# Mutating a nanobody against a helix-turn-helix domain protein

The target is a helix-turn-helix domain protein from Nitrobacteraceae: MLNPLGKALRKLRIDRGWLLKDMAQGIGVATSFLSGIETGRKAVPAGFVEKIAVWAHLDRGELEELLKAAAKSQREFKITVRSDFSDGDREAAALLARFGELPREKRDSLHLLLKKTFE

The starting binder is a nanobody, numbered sequentially along its chain: QVQLVESGGGLVQAGDSLRLSCAASGRTFSIGDMAWFRQAPGKEREFVAAIFWSSGVPYYADSVRGRFTISKDNAKNTVNLRMNSLKSEDTAIYYCAAMGLSSKGSMYSADAYDYWGQGTQVTVSS

Predicted complex (target, then binder):
Amino acid sequence: MLNPLGKALRKLRIDRGWLLKDMAQGIGVATSFLSGIETGRKAVPAGFVEKIAVWAHLDRGELEELLKAAAKSQREFKITVRSDFSDGDREAAALLARFGELPREKRDSLHLLLKKTFE
Amino acid sequence: QVQLVESGGGLVQAGDSLRLSCAASGRTFSIGDMAWFRQAPGKEREFVAAIFWSSGVPYYADSVRGRFTISKDNAKNTVNLRMNSLKSEDTAIYYCAAMGLSSKGSMYSADAYDYWGQGTQVTVSS
Repeated sequence: MLNPLGKALRKLRIDRGWLLKDMAQGIGVATSFLSGIETGRKAVPAGFVEKIAVWAHLDRGELEELLKAAAKSQREFKITVRSDFSDGDREAAALLARFGELPREKRDSLHLLLKKTFE
Repeated sequence: QVQLVESGGGLVQAGDSLRLSCAASGRTFSIGDMAWFRQAPGKEREFVAAIFWSSGVPYYADSVRGRFTISKDNAKNTVNLRMNSLKSEDTAIYYCAAMGLSSKGSMYSADAYDYWGQGTQVTVSS
């Protein structure tokens, strides 16, 4: 069963007349690895969608849609602590890791705040 | 606001290498892509190379692929362009540019880039 990224990538291949192996070869991965990502058996690596965008000559809007699909296809997201993080920054990251404990109302409010912060 | 400052330009001979740097400051968390463009006298600015800021994935114009390498240093908010096997055709003013996260359009078009540096001259003599 294809995850959201897998569905988006399959549609792209159909629209462009590519096979799974063509895309895998173009971005330098085994077909089994690409299939694993599309079915959720493997995590989406950093830069994976960007490599597809470059190979397929996508515009920014097409890239953004694939990035959204990739985000919907991951079960886990990591926050990497940088050397310049303060104690407060570390506490904020730890609190964000507890996002799933929040009631729906609180999750929606935090989501809106995060979206506005990055706009 | 994002500010971009280029450095590293100069006069070199054909076949030489040169390294350009671009330092970004200000709201750098709003950058999606950083790129190098160049403009020769009497010509329009043309895309040279770019890098996705978050992932570090590079992409290049066909005319420089294999000769130029773009890279980034997240800790210093710096993008570098290593230019090998320089030709007289590479003579131009090289501009650093940045595209915001919400920018639309072609990743290869100057019109998609929101922030620009002042440029640094690269002259390749035969």

All structures and changes in binding described here come from a computational model of the interface, not from measurement.

1. Do S55T in CDR2 and Y108M in CDR3 make the nanobody bind the target better? No, it is predicted to bind far worse. In the starting design, which serves as the template until another beats it, S55 lightly brushes target G47 and E50, and Y108 grazes target V54 and H57. With a branched threonine at one site and no aromatic ring at the other, the binder cannot be placed reliably on the target. Either mutation, or both, could be responsible.

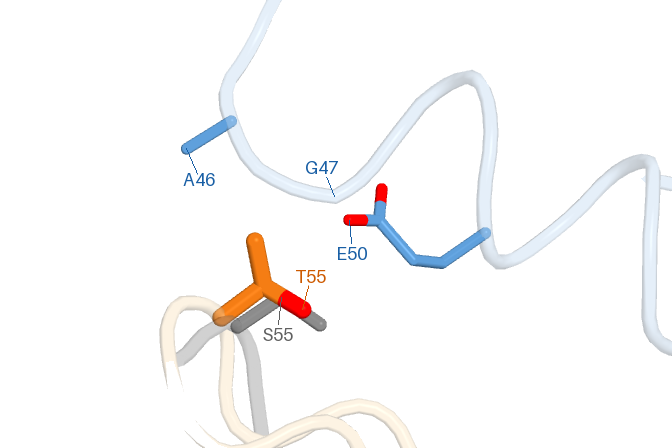
S55T is shown with the old side chain in gray, the new one in orange, and target A46, G47 and E50 in blue. The close-ups each come from a single predicted structure, whose polar contacts are dashed; a bond that most other predictions lack is treated as absent in the text.

2. Would the S103N variant outcompete the template for the target? Plausibly not; the predictions have them evenly matched. This CDR3 serine makes only glancing contact with target R60 and E64, and asparagine keeps just the light touch on R60. Exchanging small polar side chains here seems to matter little, and the template stays.

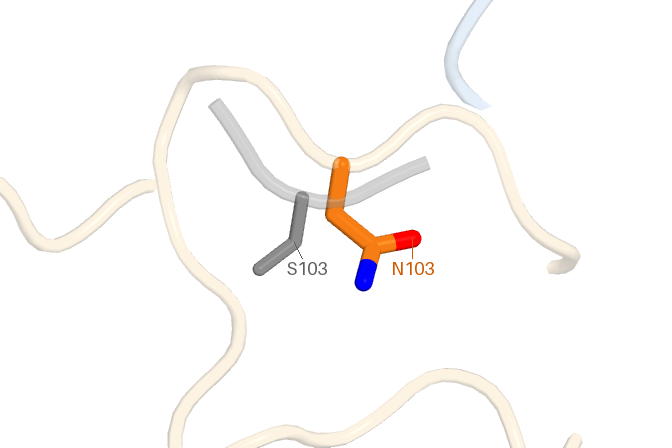
S103N is shown in close-up, with no target residue near enough to be drawn.

3. Is the pairing of F29G in CDR1 and V57L in CDR2 affinity-enhancing, affinity-reducing or neutral? It is predicted to be strongly affinity-reducing. Glycine gives up the faint contact of F29 with target T117. V57 rests against target G47, E50 and K51, whereas leucine keeps E50 and K51 but loses G47. Elsewhere, binder M107 settles against target V54 and binder Y108 hydrogen-bonds to that residue's backbone, but these additions do not rescue the design.

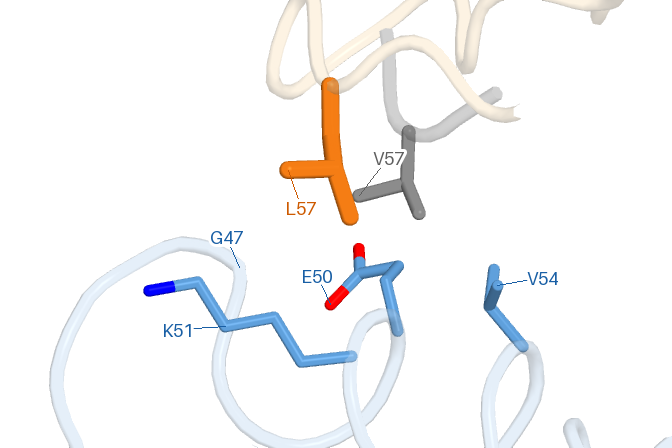
V57L is shown beside target G47, E50, K51 and V54.

4. Does the Y108H variant lose affinity for the target? Yes, its computed affinity falls steeply. The CDR3 tyrosine only skims target V54 and H57, yet with histidine there is no trustworthy model of the complex. The shorter side chain may fail to reach this patch, although such light contacts hardly explain so large a loss.

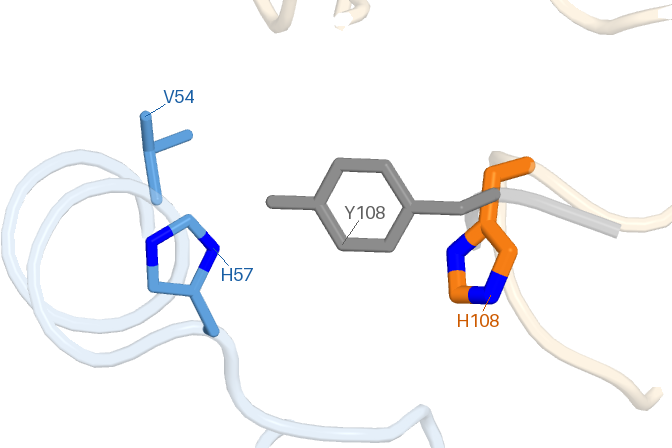
Y108H is shown beside target V54 and H57.

5. Do S55N and S103A together improve binding? No, predicted binding is worse. Where S55 only brushes target G47 and E50, asparagine presses against both and hydrogen-bonds to E50. Alanine at binder position 103 keeps the serine's slight contact with target R60 and E64. The contacts do not explain the decline, which shows that an added hydrogen bond is no guarantee of a better design.

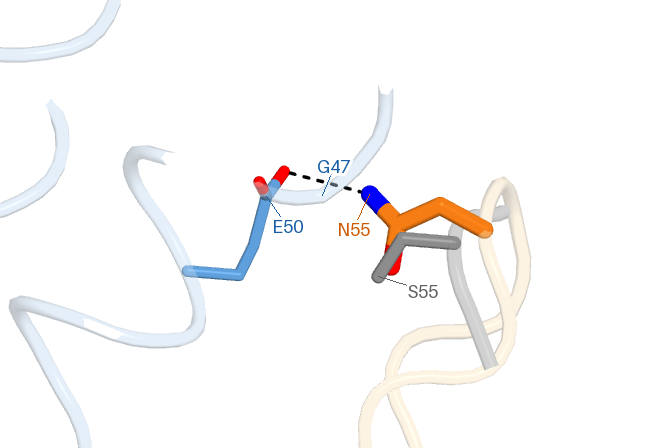
S55N is shown beside target G47 and E50.

6. Would a variant with F52G and S54G, both in CDR2, outcompete the template? No, it is expected to lose by a wide margin. The F52 ring lies against target E50, V54 and L63, while binder S54 just reaches E50. With both side chains gone, no dependable binding arrangement emerges. Losing the ring's cover over a largely hydrophobic patch is a likely cause, though the glycines may also loosen the loop.

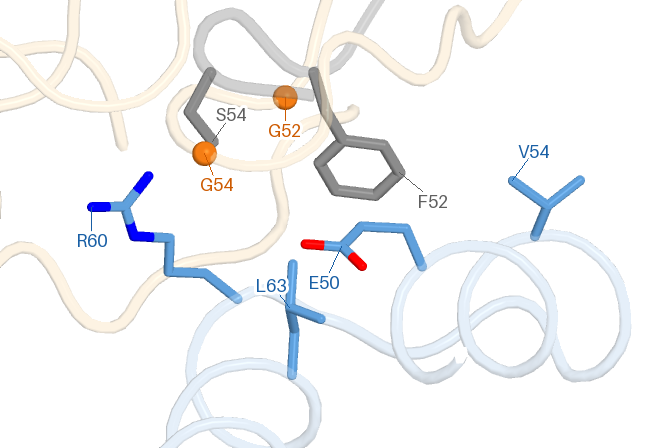
F52G and S54G are shown beside target E50, V54, R60 and L63.

7. Does V57K count as affinity-enhancing, affinity-reducing or neutral? It is sharply affinity-reducing in the model. Valine fits against target G47, E50 and K51, and with lysine the binder's position becomes uncertain. A lysine could in principle pair with E50, but it would also approach the positive K51. Taken with the leucine in design 3, this suggests that the site prefers a compact side chain.

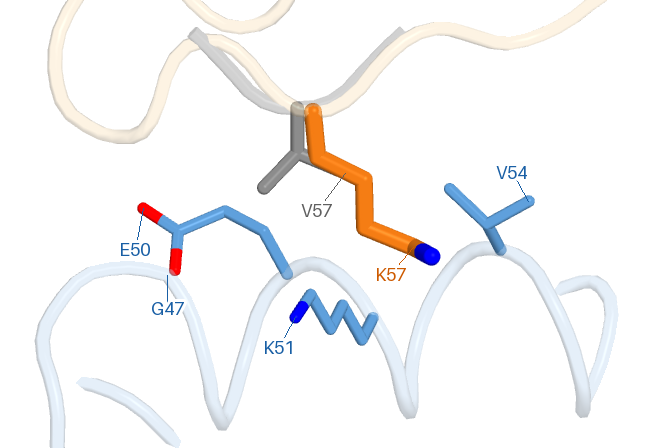
V57K is laid onto the template's pose, beside target G47, E50, K51 and V54.

8. Does the binder lose affinity with K104G and M107P in CDR3? Yes, a large loss is predicted. In the template, K104 forms a salt bridge with target E64, and M107 lightly touches target A53, L58, R60 and L63. The variant has no reliable placement. Glycine removes the charge, while proline restricts the backbone and removes its hydrogen-bond donor, so either could upset the loop.

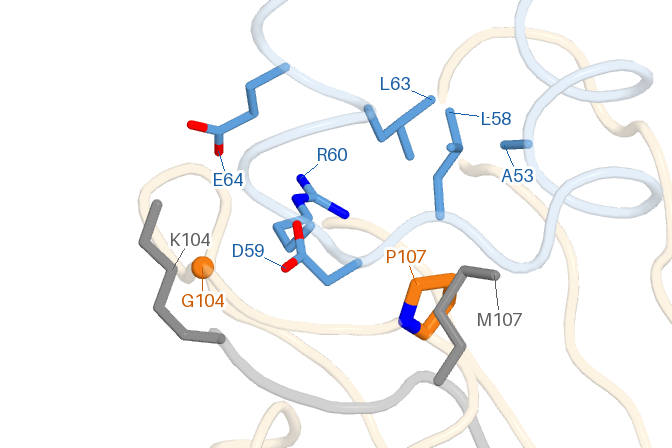
M107P and K104G are shown beside target A53, L58, D59, R60, L63 and E64.

9. Does S55R make the nanobody bind better? No, modelled binding is far worse. Serine sits at the edge of target G47 and E50, and with arginine the complex cannot be predicted with confidence. Arginine complements the charge of glutamate, but its bulk may suit this part of CDR2 poorly. The starting design remains the template.

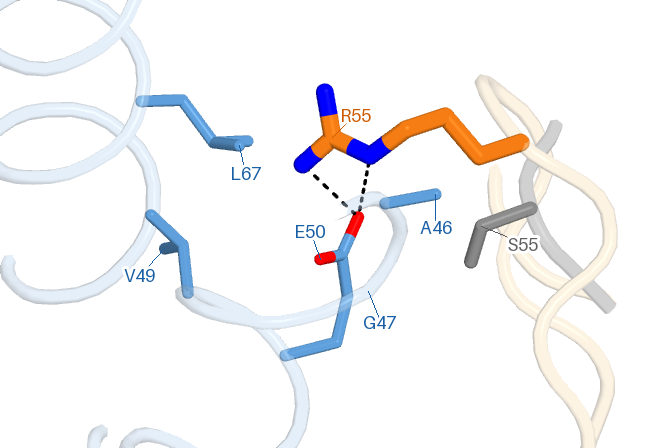
S55R is shown beside target A46, G47, V49, E50 and L67.

10. Would the G100R variant outcompete the template for the target? Yes, the prediction is that it would. The CDR3 glycine has no consistent contact with the target, and arginine only grazes target R60. A slight touch between like charges does not account for the gain. Replacing glycine may steady the loop, but that is conjecture. G100R is carried forward in the new template.

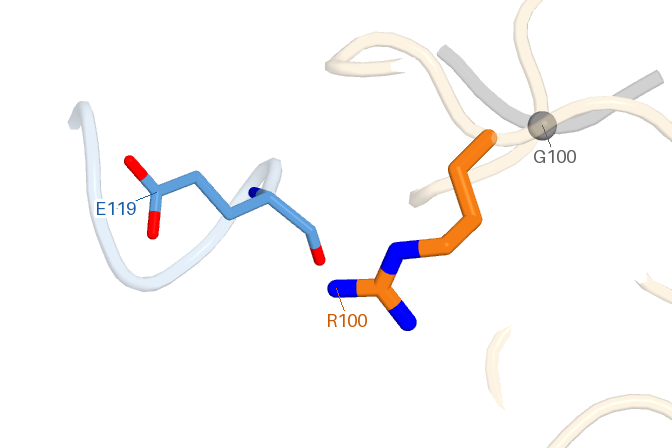
G100R is shown beside target E119.

11. Is A112G affinity-enhancing, affinity-reducing or neutral? It is computed to be about neutral. Neither alanine nor glycine at this CDR3 position keeps up any contact with the target. A backbone hydrogen bond between binder G105 and target R60 disappears, with no evident cost overall. The template keeps A112.

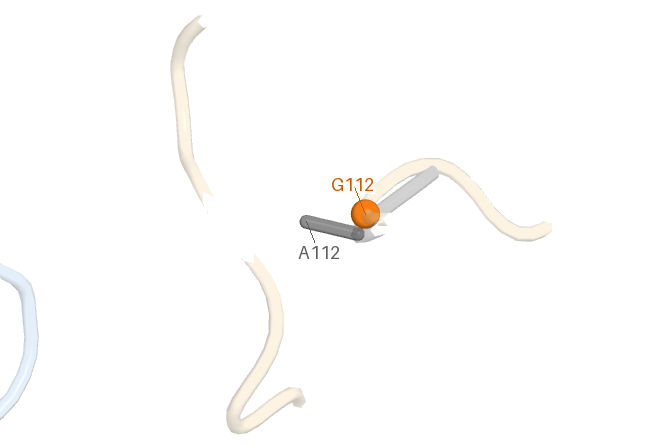
A112G is shown in close-up, with no target residue near enough to be drawn.

12. Does the variant with S54N and S55R lose affinity? Yes, its predicted affinity drops greatly. Asparagine gives up the light contact of binder S54 with target E50. Arginine lies against target G47 and E50, which S55 only brushes, but binder V57 loses its contact with target K51. As in design 9, a large residue at position 55 may disturb the seating of CDR2.

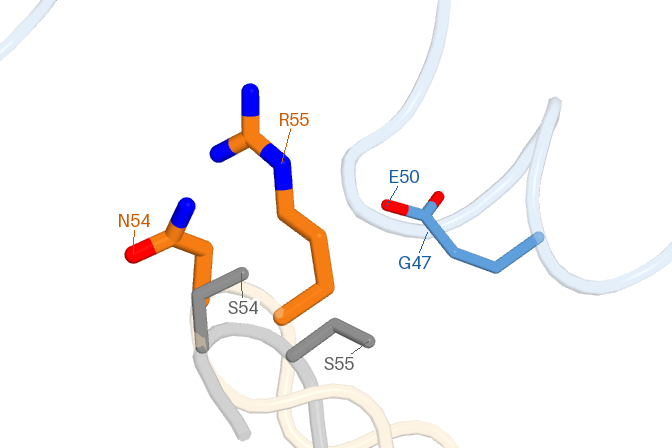
S55R and S54N are shown beside target G47 and E50.

13. Do R27G in CDR1 and F52D in CDR2 improve binding? No, the design is expected to bind far worse. In the template, R27 hydrogen-bonds to the backbone of target T117 and E119, and F52 covers target E50, V54 and L63. The variant finds no convincing position on the target. Glycine cannot make those side-chain bonds, and aspartate brings a negative charge to a hydrophobic patch beside E50. Both are plausible causes, and their effects cannot be separated.

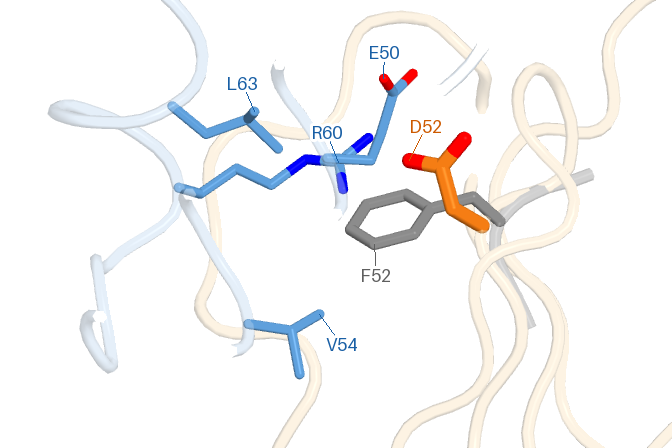
F52D is laid onto the template's pose, beside target E50, V54, R60 and L63.

14. Would a variant adding only V57L outcompete the template? No, it is predicted to lose heavily. Leucine again keeps the valine's contacts with target E50 and K51 but leaves G47, and a new hydrogen bond from binder S54 to E50 does not compensate. Unlike design 3, this one isolates the mutation. Hydrophobicity is evidently not enough, and the short, beta-branched shape of valine probably matters against this surface.

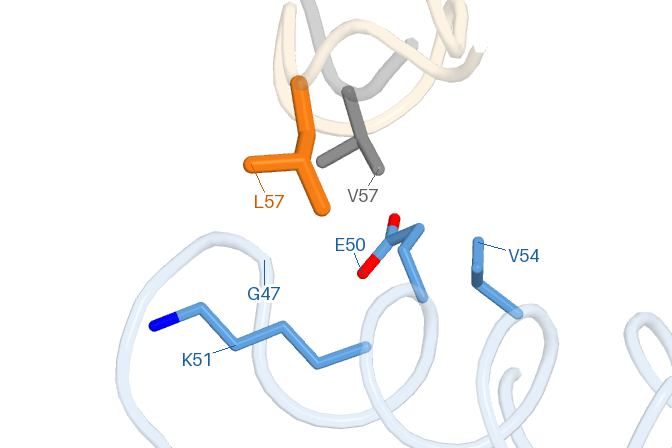
V57L is shown beside target G47, E50, K51 and V54.

15. Is the combination of D33N in CDR1 and S103N in CDR3 affinity-enhancing, affinity-reducing or neutral? It is predicted to be affinity-enhancing. The salt bridge from D33 to target R60 becomes a hydrogen bond from N33, and position 103 goes from grazing R60 to a backbone hydrogen bond with it. Binder K104 now rests on target G61 and bonds to it backbone to backbone, while binder M107 settles against target L63. A closer fit of CDR3 may outweigh the lost charge pair. S103N is neutral in design 2, but that template lacks G100R, so neither mutation can take sole credit. Both join the template.

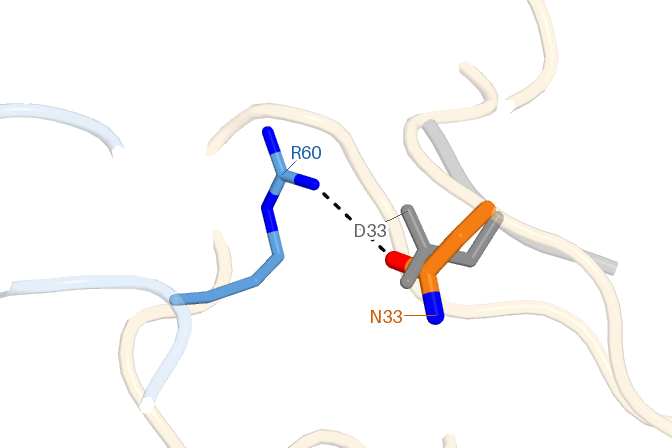
D33N is shown beside target R60.

16. Does the Y108R variant lose affinity for the target? No, its modelled affinity is about the same. In this template the tyrosine lies against target H57. Arginine keeps that contact and adds hydrogen bonds to H57 and to the backbone of target V54. Its reach and polar tip may let it stand in for tyrosine, a combination that histidine and methionine lack. With no clear gain, the template keeps Y108.

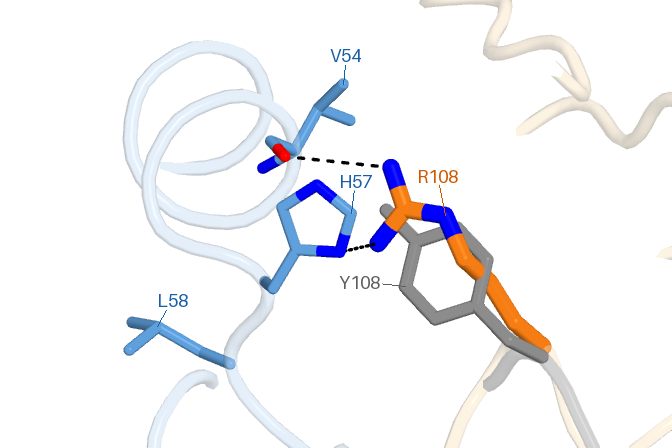
Y108R is shown beside target V54, H57 and L58.

The best overall is design 15, which carries D33N, G100R and S103N and is predicted to bind far better than the starting nanobody. Its sequence is: QVQLVESGGGLVQAGDSLRLSCAASGRTFSIGNMAWFRQAPGKEREFVAAIFWSSGVPYYADSVRGRFTISKDNAKNTVNLRMNSLKSEDTAIYYCAAMRLSNKGSMYSADAYDYWGQGTQVTVSS

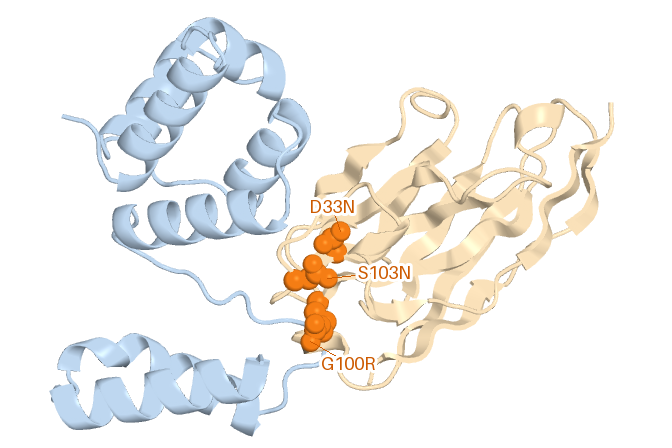
The final complex is shown with the target in pale blue, the binder in pale orange, and the side chains changed by D33N, G100R and S103N as orange spheres.

The predictions favor a binder that gathers around target R60. In the confidently modelled final complex, binder N33 hydrogen-bonds to it, L101, N103 and G105 engage it through backbone hydrogen bonds, and M99 and M107 lie against it. Binder K104 meets the neighbouring target G61, and M107 also reaches target D59 and L63. A negative partner for R60 at position 33 appears unnecessary, since asparagines at 33 and 103 are favored as a pair. Arginine is preferred to glycine at 100, for reasons the contacts leave open.

On the target surface around E50 and V54, the predictions favor keeping an aromatic ring at binder position 52 and a compact valine at 57, although F52 is only ever mutated alongside another residue. Binder Y59 also covers V54, but is untested. Serine remains the preferred residue at 55, where every design with a larger side chain fares worse. Beside target H57, position 108 seems to need a long side chain with a polar tip, such as tyrosine or arginine. At the target's C-terminal end, binder R27 bonds to the backbone of E119, and binder F29 rests on T117 and F118.

The predictions argue against leucine or lysine at binder position 57, arginine at 55 and histidine at 108. With less certainty about the individual mutations, they also disfavor stripping the side chain from R27, F29, F52 or K104, placing aspartate at 52, and placing proline at 107. They favor preserving the fit of these loops over adding isolated hydrogen bonds, which repeatedly appear without any gain in predicted binding.